The target was a YdeI/OmpD-associated family protein from Hyphomonas sp.

Target sequence: MQTDVRVDAYIEKAAEFAQPMLHRLREMAHAICPEAEETIKWGAPSLSYRGKNLCGLAGFKSHVAFFVQGERKEEGAEGMGEFGKMQTMADLPSKAALAKVLKVRMQKIEAGPAAARKPPKPPPDVPADLAKALKASKPAAATFKALSPFNQRDYVTWITDAKQDATRIRRIEQAVEWLAEGKARNWKYTRT

Starting minibinder sequence: GEDDEDDEEYEEYEEEIEDAEDFARVFVKYADDEEEALAALRNAFGGYEYVSEEIIRDLYELFR

This is the structural model for those sequences.
Amino acid sequence: MQTDVRVDAYIEKAAEFAQPMLHRLREMAHAICPEAEETIKWGAPSLSYRGKNLCGLAGFKSHVAFFVQGERKEEGAEGMGEFGKMQTMADLPSKAALAKVLKVRMQKIEAGPAAARKPPKPPPDVPADLAKALKASKPAAATFKALSPFNQRDYVTWITDAKQDATRIRRIEQAVEWLAEGKARNWKYTRT
Amino acid sequence: GEDDEDDEEYEEYEEEIEDAEDFARVFVKYADDEEEALAALRNAFGGYEYVSEEIIRDLYELFR
Repeated sequence: MQTDVRVDAYIEKAAEFAQPMLHRLREMAHAICPEAEETIKWGAPSLSYRGKNLCGLAGFKSHVAFFVQGERKEEGAEGMGEFGKMQTMADLPSKAALAKVLKVRMQKIEAGPAAARKPPKPPPDVPADLAKALKASKPAAATFKALSPFNQRDYVTWITDAKQDATRIRRIEQAVEWLAEGKARNWKYTRT
Repeated sequence: GEDDEDDEEYEEYEEEIEDAEDFARVFVKYADDEEEALAALRNAFGGYEYVSEEIIRDLYELFR
């Protein structure tokens, strides 16, 4: 059983009601997956299994949450293995209920990815204003064309999701600047 | 070759984004109010140089 002192610190800073709940969820998860390794991901406790994300837990002012990672179905949809907004120890799942959802994820991790034959995603439709801005900067255009379809879509979605014209213009200008430097938009998300 | 290398890098990047979105969704859905949701998102993502307050608000709006 590997633990991380940063998870200890997280739980100590959580609201008093949440501390025993987070400790119990943590204990059950380690009992179910003895090989799990603890870390902090995105500011919250996370367990990994064989180098892949397994589950996370979080404390809020009046709720505790537990969730299984890697089971995203739809954008904004709930993932499998969530037990709602838990407020008391009685709201926690049984160890057997928790094991049911964790073991599904563990089995998927053990099976490995079928990624070698994953079909390539299609390139995104580039909006006319971004396309015009890219044509005005040969380095930015070259970088954008060389990006994976995922990174291209990331830029396009960020720009098109702007609610105000001024925001969209700023995002296009920032995108051209980053692309001229050879950067994907999310290049700073990975820890160095 | 290069195709294999690109596939592995592409898949790792997608998994990282999916993980970040899982946490962002949970932070927004289970927070008690907007202030707590935004605070959690800032704590998770605000240390990255290119994550502006606007991006934090975009994540909140995506999952609210």

Nothing here was measured at the bench; every structure and every effect on binding is a computed prediction.

The first round made the change D33K, in the loop after the binder's first helix. Binding after D33K was predicted to be far weaker. The aspartate had formed a salt bridge with target K61, and with lysine in its place the binder could no longer be placed on the target with confidence. Turning an attraction into a meeting of positive charges was the likely cause. The starting design remained the template, the best design so far and the basis for the next change.

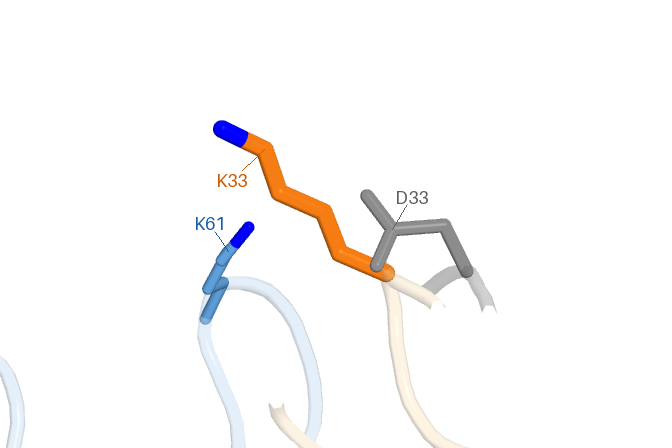
D33K is shown beside target K61, with the old side chain in gray, the new one in orange and the target in blue. These views use one predicted model apiece and draw its polar contacts as dashes; the text counts only contacts that most of the models share.

Round 2 reversed a charge in helix 1 with E21K. This variant was expected to bind the target more tightly than the template. The glutamate had paired with target R72, whereas the lysine found no lasting partner. The binder also shifted, bringing its R25 near the similarly charged K73 of the target. Neither event looked helpful, so the contacts did not explain the gain. E21K was carried forward.

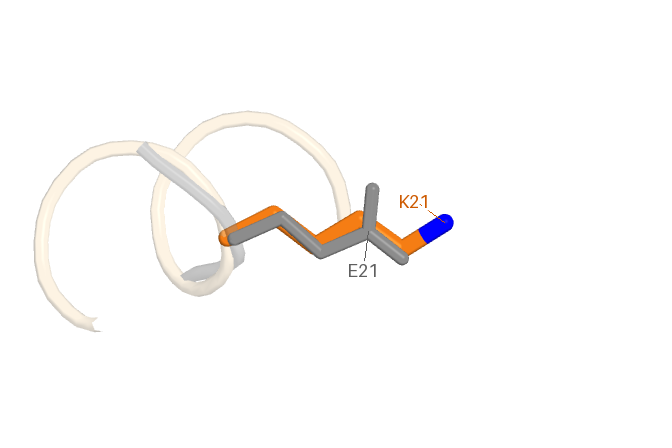
E21K is shown with no target residue near enough to be drawn.

Round 3 tried F45Y in helix 2. With this change applied, the modelled hold on the target weakened. Both rings rested against target W42, but the binder moved, and its K29 lost a backbone hydrogen bond with target K85. Tyrosine differs from phenylalanine only by a hydroxyl, which may have been costly to bury without a hydrogen-bonding partner. The template kept F45.

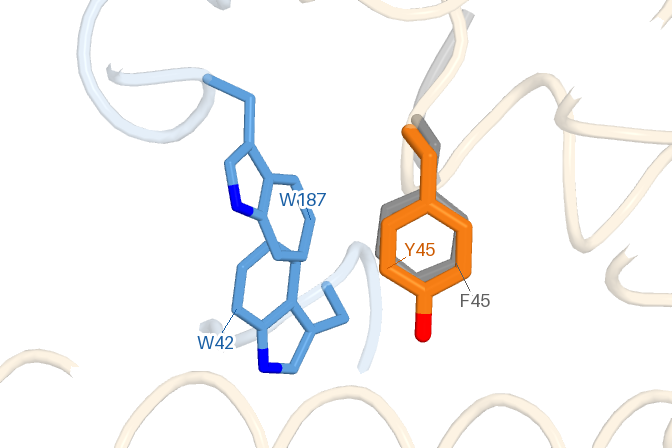
F45Y is shown with target W42 and W187.

Round 4 combined R25N, V26M and K29G in helix 1 with R64Q at the binder's end. The set was predicted to be unfavorable for binding. Methionine reached further than valine, adding target A58 and A65 to the existing contact with F67. However, replacing binder R25 and K29 removed their salt bridges to the acidic patch formed by target E78 and E82. The new asparagine lay against target M80, while the glycine and glutamine only grazed the surface. Lost charge pairs, or a flexible glycine within a helix, could have outweighed the added packing. None of the changes was kept.

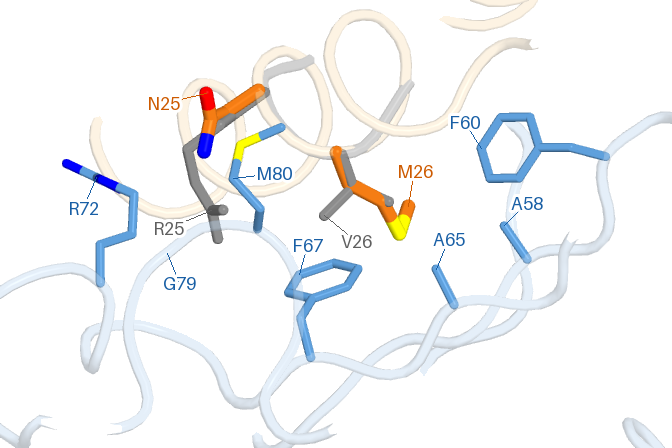
V26M and R25N are shown among target residues including A58, A65, F67 and M80.

Round 5 brought together R25H, E49K and D58E. Computed binding after these changes was weaker. The histidine gave up the arginine's salt bridge with target E82 and leaned on target R72. In the loop before helix 3, the new lysine packed against target Y189 but also approached target K183, a possible source of repulsion. Binder position 58 had no regular partner with either acid. The loss could not be assigned to a single change, and the template stood.

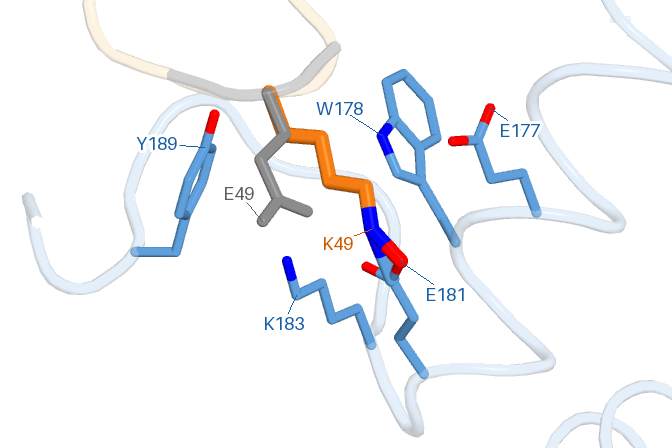
E49K is shown with target E177, W178, E181, K183 and Y189.

Round 6 lengthened an acidic side chain in helix 1 with D19E. The variant was expected to bind about as well as the template. Aspartate had hydrogen-bonded to target W42, N53 and Q69. Glutamate kept the bonds to W42 and N53, dropped the one to Q69, and reached target K41 to form a salt bridge. This looked like an even trade, and the template stayed as it was.

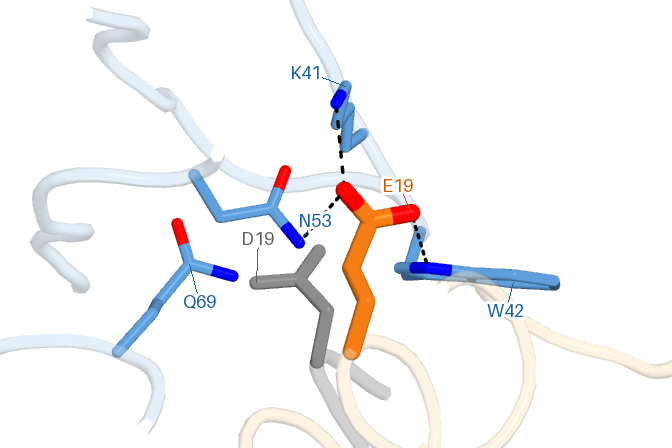
D19E is shown with target K41, W42, N53 and Q69.

Round 7 tried D19E again, now with R25H, V26F and G46D. When these were applied, the predicted association with the target strengthened. Binder E19 again paired with target K41, while H25 and the loop residue D46 made no persistent contact. Where valine had touched only target F67, the phenylalanine spread across A58, A65 and F67. Alanines leave room for a large neighbor, and an aromatic ring suits such a nonpolar hollow. Since D19E alone had been neutral, V26F was a plausible source of the gain, though this round did not isolate it. All four changes entered the template.

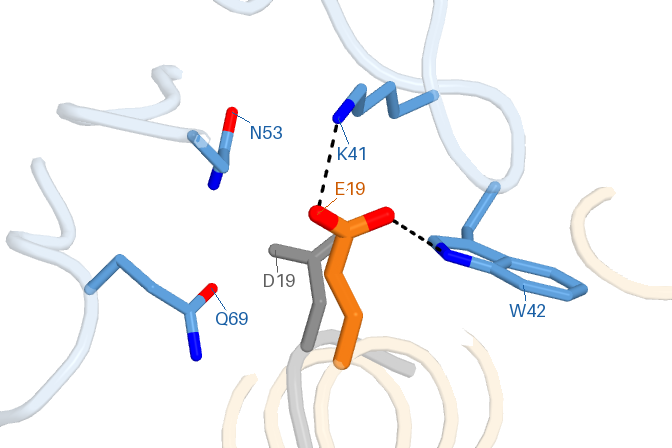
The D19E change is shown amid target K41, W42, N53 and Q69.

Round 8 made the changes E19D, F26A and Y50N. Together they were computed to be unfavorable for binding. The restored aspartate still paired with target K41, and the loop asparagine only brushed target W187 and T190. Alanine at binder position 26 kept contact with target F67 but could not reach A58 or A65. The two acids had performed alike at position 19, so emptying the nonpolar hollow seemed the likelier cause, although Y50N could have contributed. The template was unchanged.

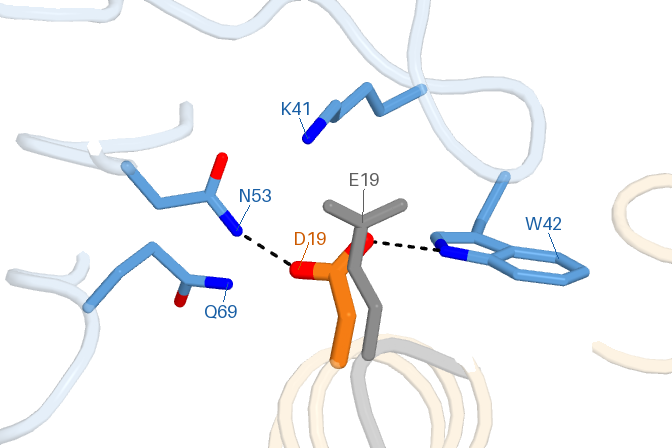
E19D is shown with target K41, W42, N53 and Q69.

Round 9 placed E5Y, Y13F and F23W along helix 1. Binding after these changes was predicted to be weaker. Binder position 5 stayed out of steady contact, and position 13 rested on target F150 with either ring. The clearest difference lay at position 23, where tryptophan kept target W42 and F67 but exchanged K41 and N53 for A44 and G56 as the binder shifted. The larger double ring may have fitted this site less comfortably. The changes were set aside.

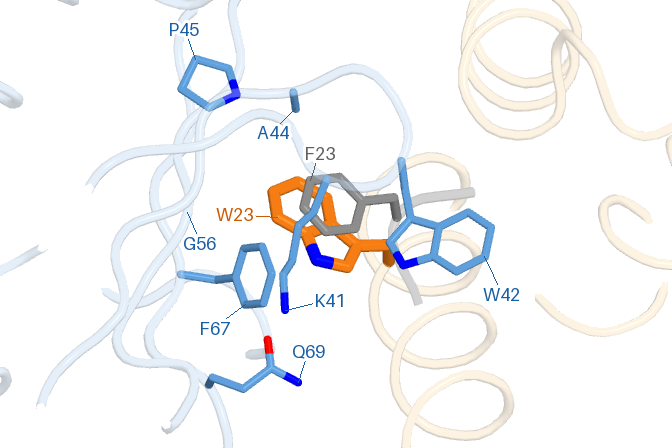
F23W is shown among target residues including K41, W42, A44, G56 and F67.

Round 10 combined D22P, A31F, F45I and Y50H. This variant was expected to bind far less tightly than the template, and no reliable arrangement of the complex emerged. Binder D22 had lain against target F67 and hydrogen-bonded to Q69, and binder F45 had packed against target W42. The other two positions had made little or no contact. Proline lacks the backbone hydrogen that a helix needs, so it may have distorted helix 1 in the middle of the interface, though the other changes could also have done harm. The template was retained.

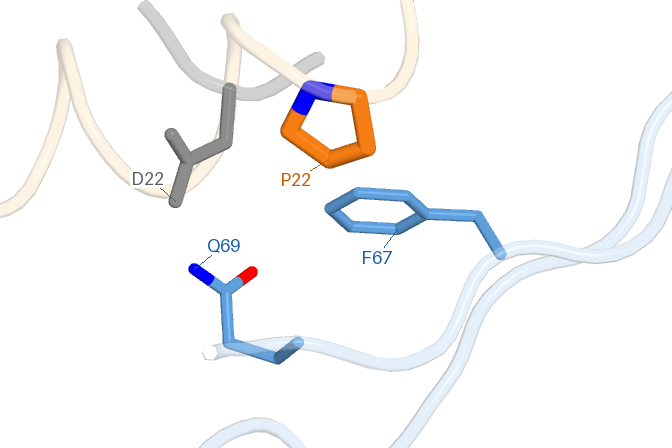
D22P is shown with target F67 and Q69.

Round 11 introduced D6W, E19F and N43Q. With these applied, the predicted hold on the target weakened sharply, leaving the binder's position uncertain. Binder D6 and N43 had contributed little contact, but E19 had formed a salt bridge with target K41 and a hydrogen bond with W42. A phenylalanine side chain could supply neither, which suggested that this site needed polar chemistry more than bulk. Nothing was carried forward.

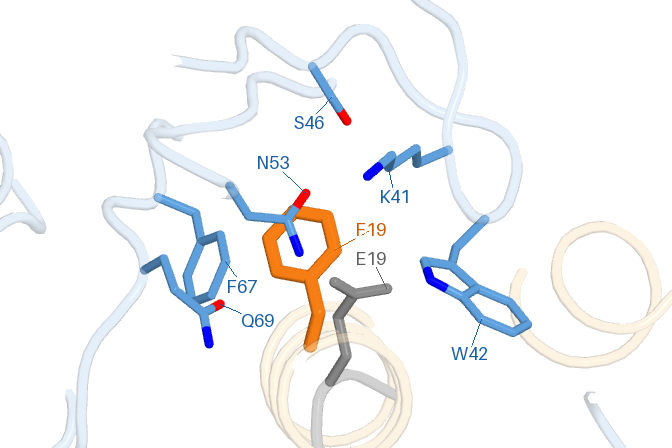
E19F is shown with target K41, W42, S46, N53, F67 and Q69.

Round 12 tested Y30H alone, at the end of helix 1. Y30H was predicted to be unfavorable for binding. The tyrosine had lain among target F60, A65, M80, G81, G84 and K85, hydrogen-bonding to the backbone of M80 and G81. Histidine kept F60, A65 and G81 and added a hydrogen bond to target H63, but lost M80, G84, K85 and the bonds to that loop's backbone. It was probably too short to span the site as tyrosine had. The template kept Y30.

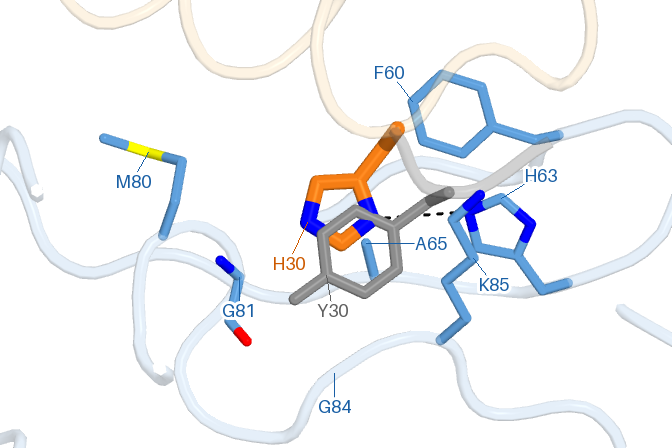
Y30H is shown with target F60, H63, A65, M80, G81, G84 and K85.

Round 13 returned to binder position 23 with F23Y. Modelled binding after F23Y was stronger. The ring kept its packing against target K41, W42, N53 and F67, added A44, and gained hydrogen bonds to S46 and N53. This was the same substitution as in round 3, but here the hydroxyl found polar partners, which probably accounted for the opposite result. F23Y joined the template.

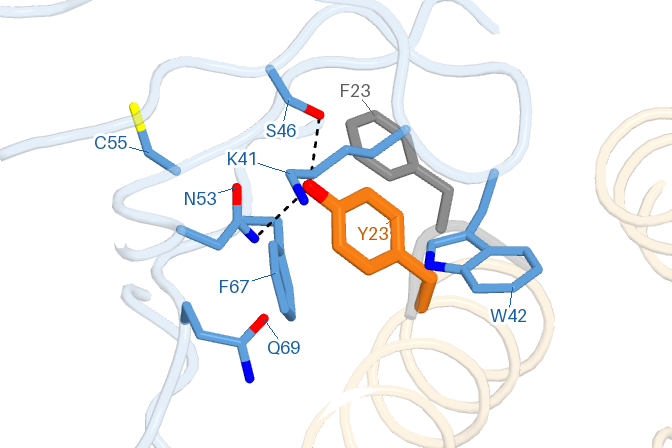
F23Y is shown among target residues including W42, S46, N53 and F67.

Round 14 tried the loop change E49K by itself. The variant was expected to bind less tightly than the template. The glutamate had had no steady partner, and the lysine gained a contact with target T192. The binder shifted, however, so that its F26 lost target F66 and its A31 lost a backbone hydrogen bond with target K85, while its Y10 and I17 settled on target F150. The cost may have come from this rearrangement, since the local contacts offered no clear reason. E49 stayed.

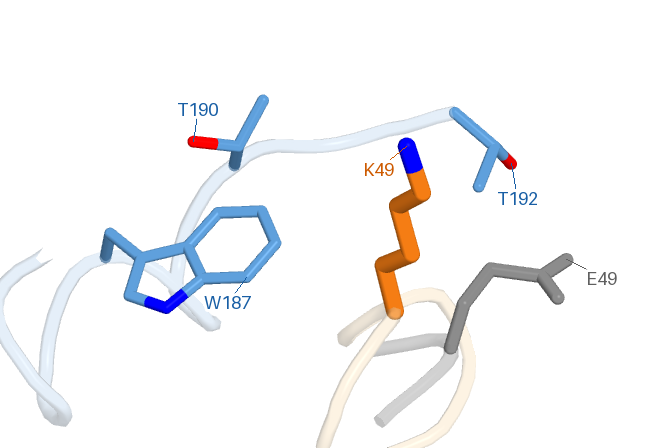
E49K is shown with target W187, T190 and T192.

Round 15 isolated D58E in helix 3. When it was applied, predicted binding persisted essentially unchanged. The longer acid formed a salt bridge with target R171, where the aspartate had made no lasting contact. Elsewhere, helix 1 gained packing on target F150, but binder E12 and A31 lost their contacts with target K121 and K85. As in round 6, a new salt bridge did not amount to a net gain. The template kept D58.

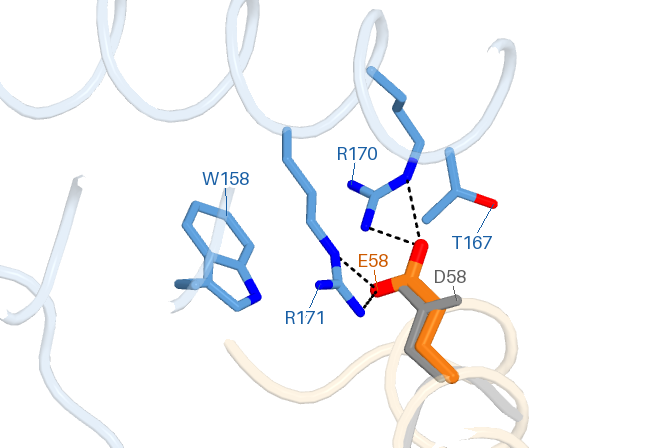
D58E is shown with target W158, T167, R170 and R171.

Round 16 combined E11D and F27L in helix 1 with Y50F in the loop before helix 3. The combination was computed to be favorable for binding. Binder E11 had only skimmed target K118, whereas the aspartate paired with R117. The leucine rested on target F60, where the old ring had met A44. Binder Y50 had scarcely reached target W187, but phenylalanine settled against W178, K183 and N186, perhaps because a ring without a hydroxyl was easier to bury there. As the binder shifted, its E19 traded the salt bridge with target K41 for a hydrogen bond to N53, and its Y23 no longer showed the hydrogen bonds of round 13. No single change could be credited, and all three were carried forward.

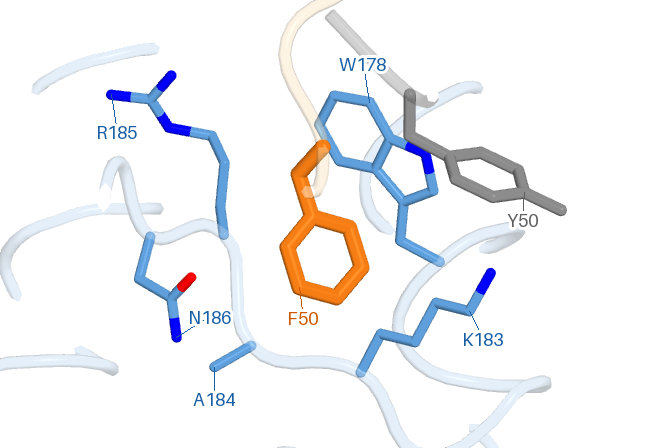
Y50F is shown with target W178, K183, A184, R185 and N186.

Round 17 made the changes E16K, Y23A, E49K and D58P. Binding after this set was predicted to be far weaker. Binder position 16 lost its hydrogen bond to the backbone of target Y189, position 23 kept target W42 but lost F67, and position 49 left target T190. In this template D58 had hydrogen-bonded to target W158 and paired with R171; proline did neither and may also have disturbed helix 3. With losses spread so widely, several changes probably shared the blame. None was kept.

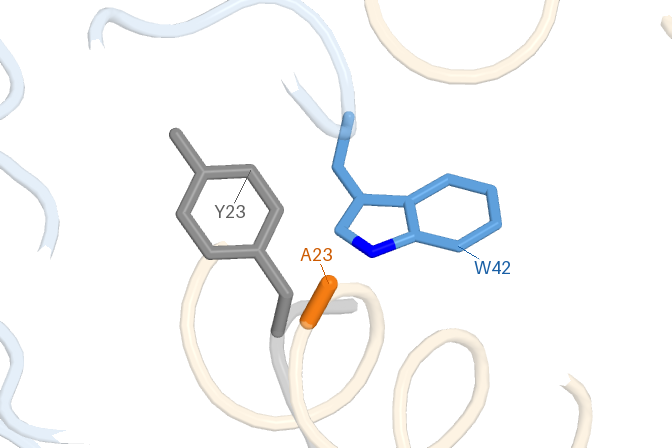
Y23A is shown with target W42.

Round 18 made the single change F26T. The variant was expected to bind far less tightly than the template, and it could not be positioned reliably on the target. The phenylalanine had covered target A58, A65, F66 and F67. Threonine is small, polar and poorly suited to a helix. Size alone seemed an incomplete explanation, because earlier designs with valine or alanine here had still docked, so polarity may have added to the cost of losing the ring. The template kept F26.

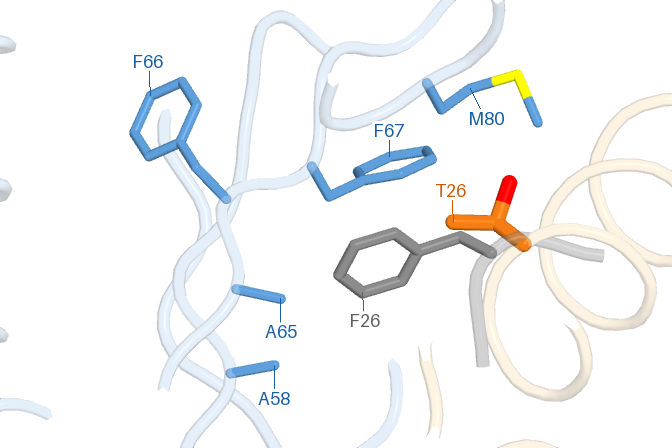
F26T is shown with target A58, A65, F66, F67 and M80.

The best design overall was the template from round 16, which was predicted to bind far better than the starting design and had a confidently modelled interface. It carried E11D, D19E, E21K, F23Y, R25H, V26F, F27L, G46D and Y50F.

Final sequence: GEDDEDDEEYDEYEEEIEEAKDYAHFLVKYADDEEEALAALRNAFDGYEFVSEEIIRDLYELFR

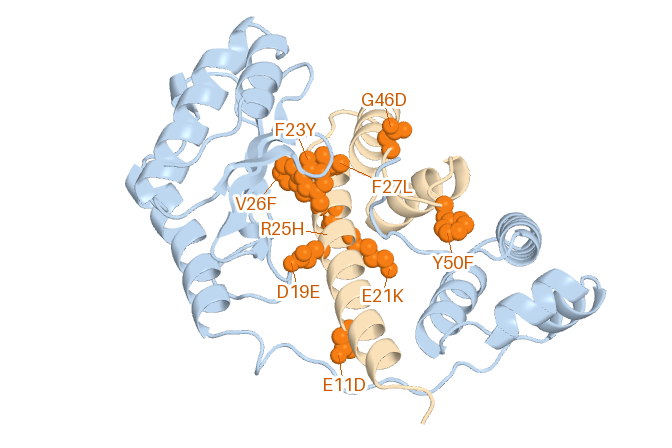
The final complex is shown with the target in pale blue, the binder in pale orange and the side chains that differ from the start as orange spheres.

The predictions favored a binder that presented an aromatic face along helix 1. Single changes gave the firmest support to phenylalanine at 26, over target A58, A65, F66 and F67; tyrosine at 23, against target W42 and F67; and tyrosine at 30, beside target F60 and A65. In helix 2, phenylalanine was preferred to tyrosine at 45, against target W42. Binder Y10, Y13 and I17 covered target F150. Nonpolar side chains at 27 and 50 met target F60 and W178, though they were favored only as part of a group.

Around this core, the favored design placed acids at binder positions 11, 14, 15, 18, 19, 22, 32, 54 and 58, opposite the target's lysines and arginines. Either acid served at 19 and 58. The predictions argued against lysine at 33 or 49, although it helped at 21, and against threonine at 26 or histidine at 30. Less directly, because the changes came in groups, they also argued against proline or glycine in the contacting helices, phenylalanine at 19, alanine at 23 or 26, and tryptophan at 23.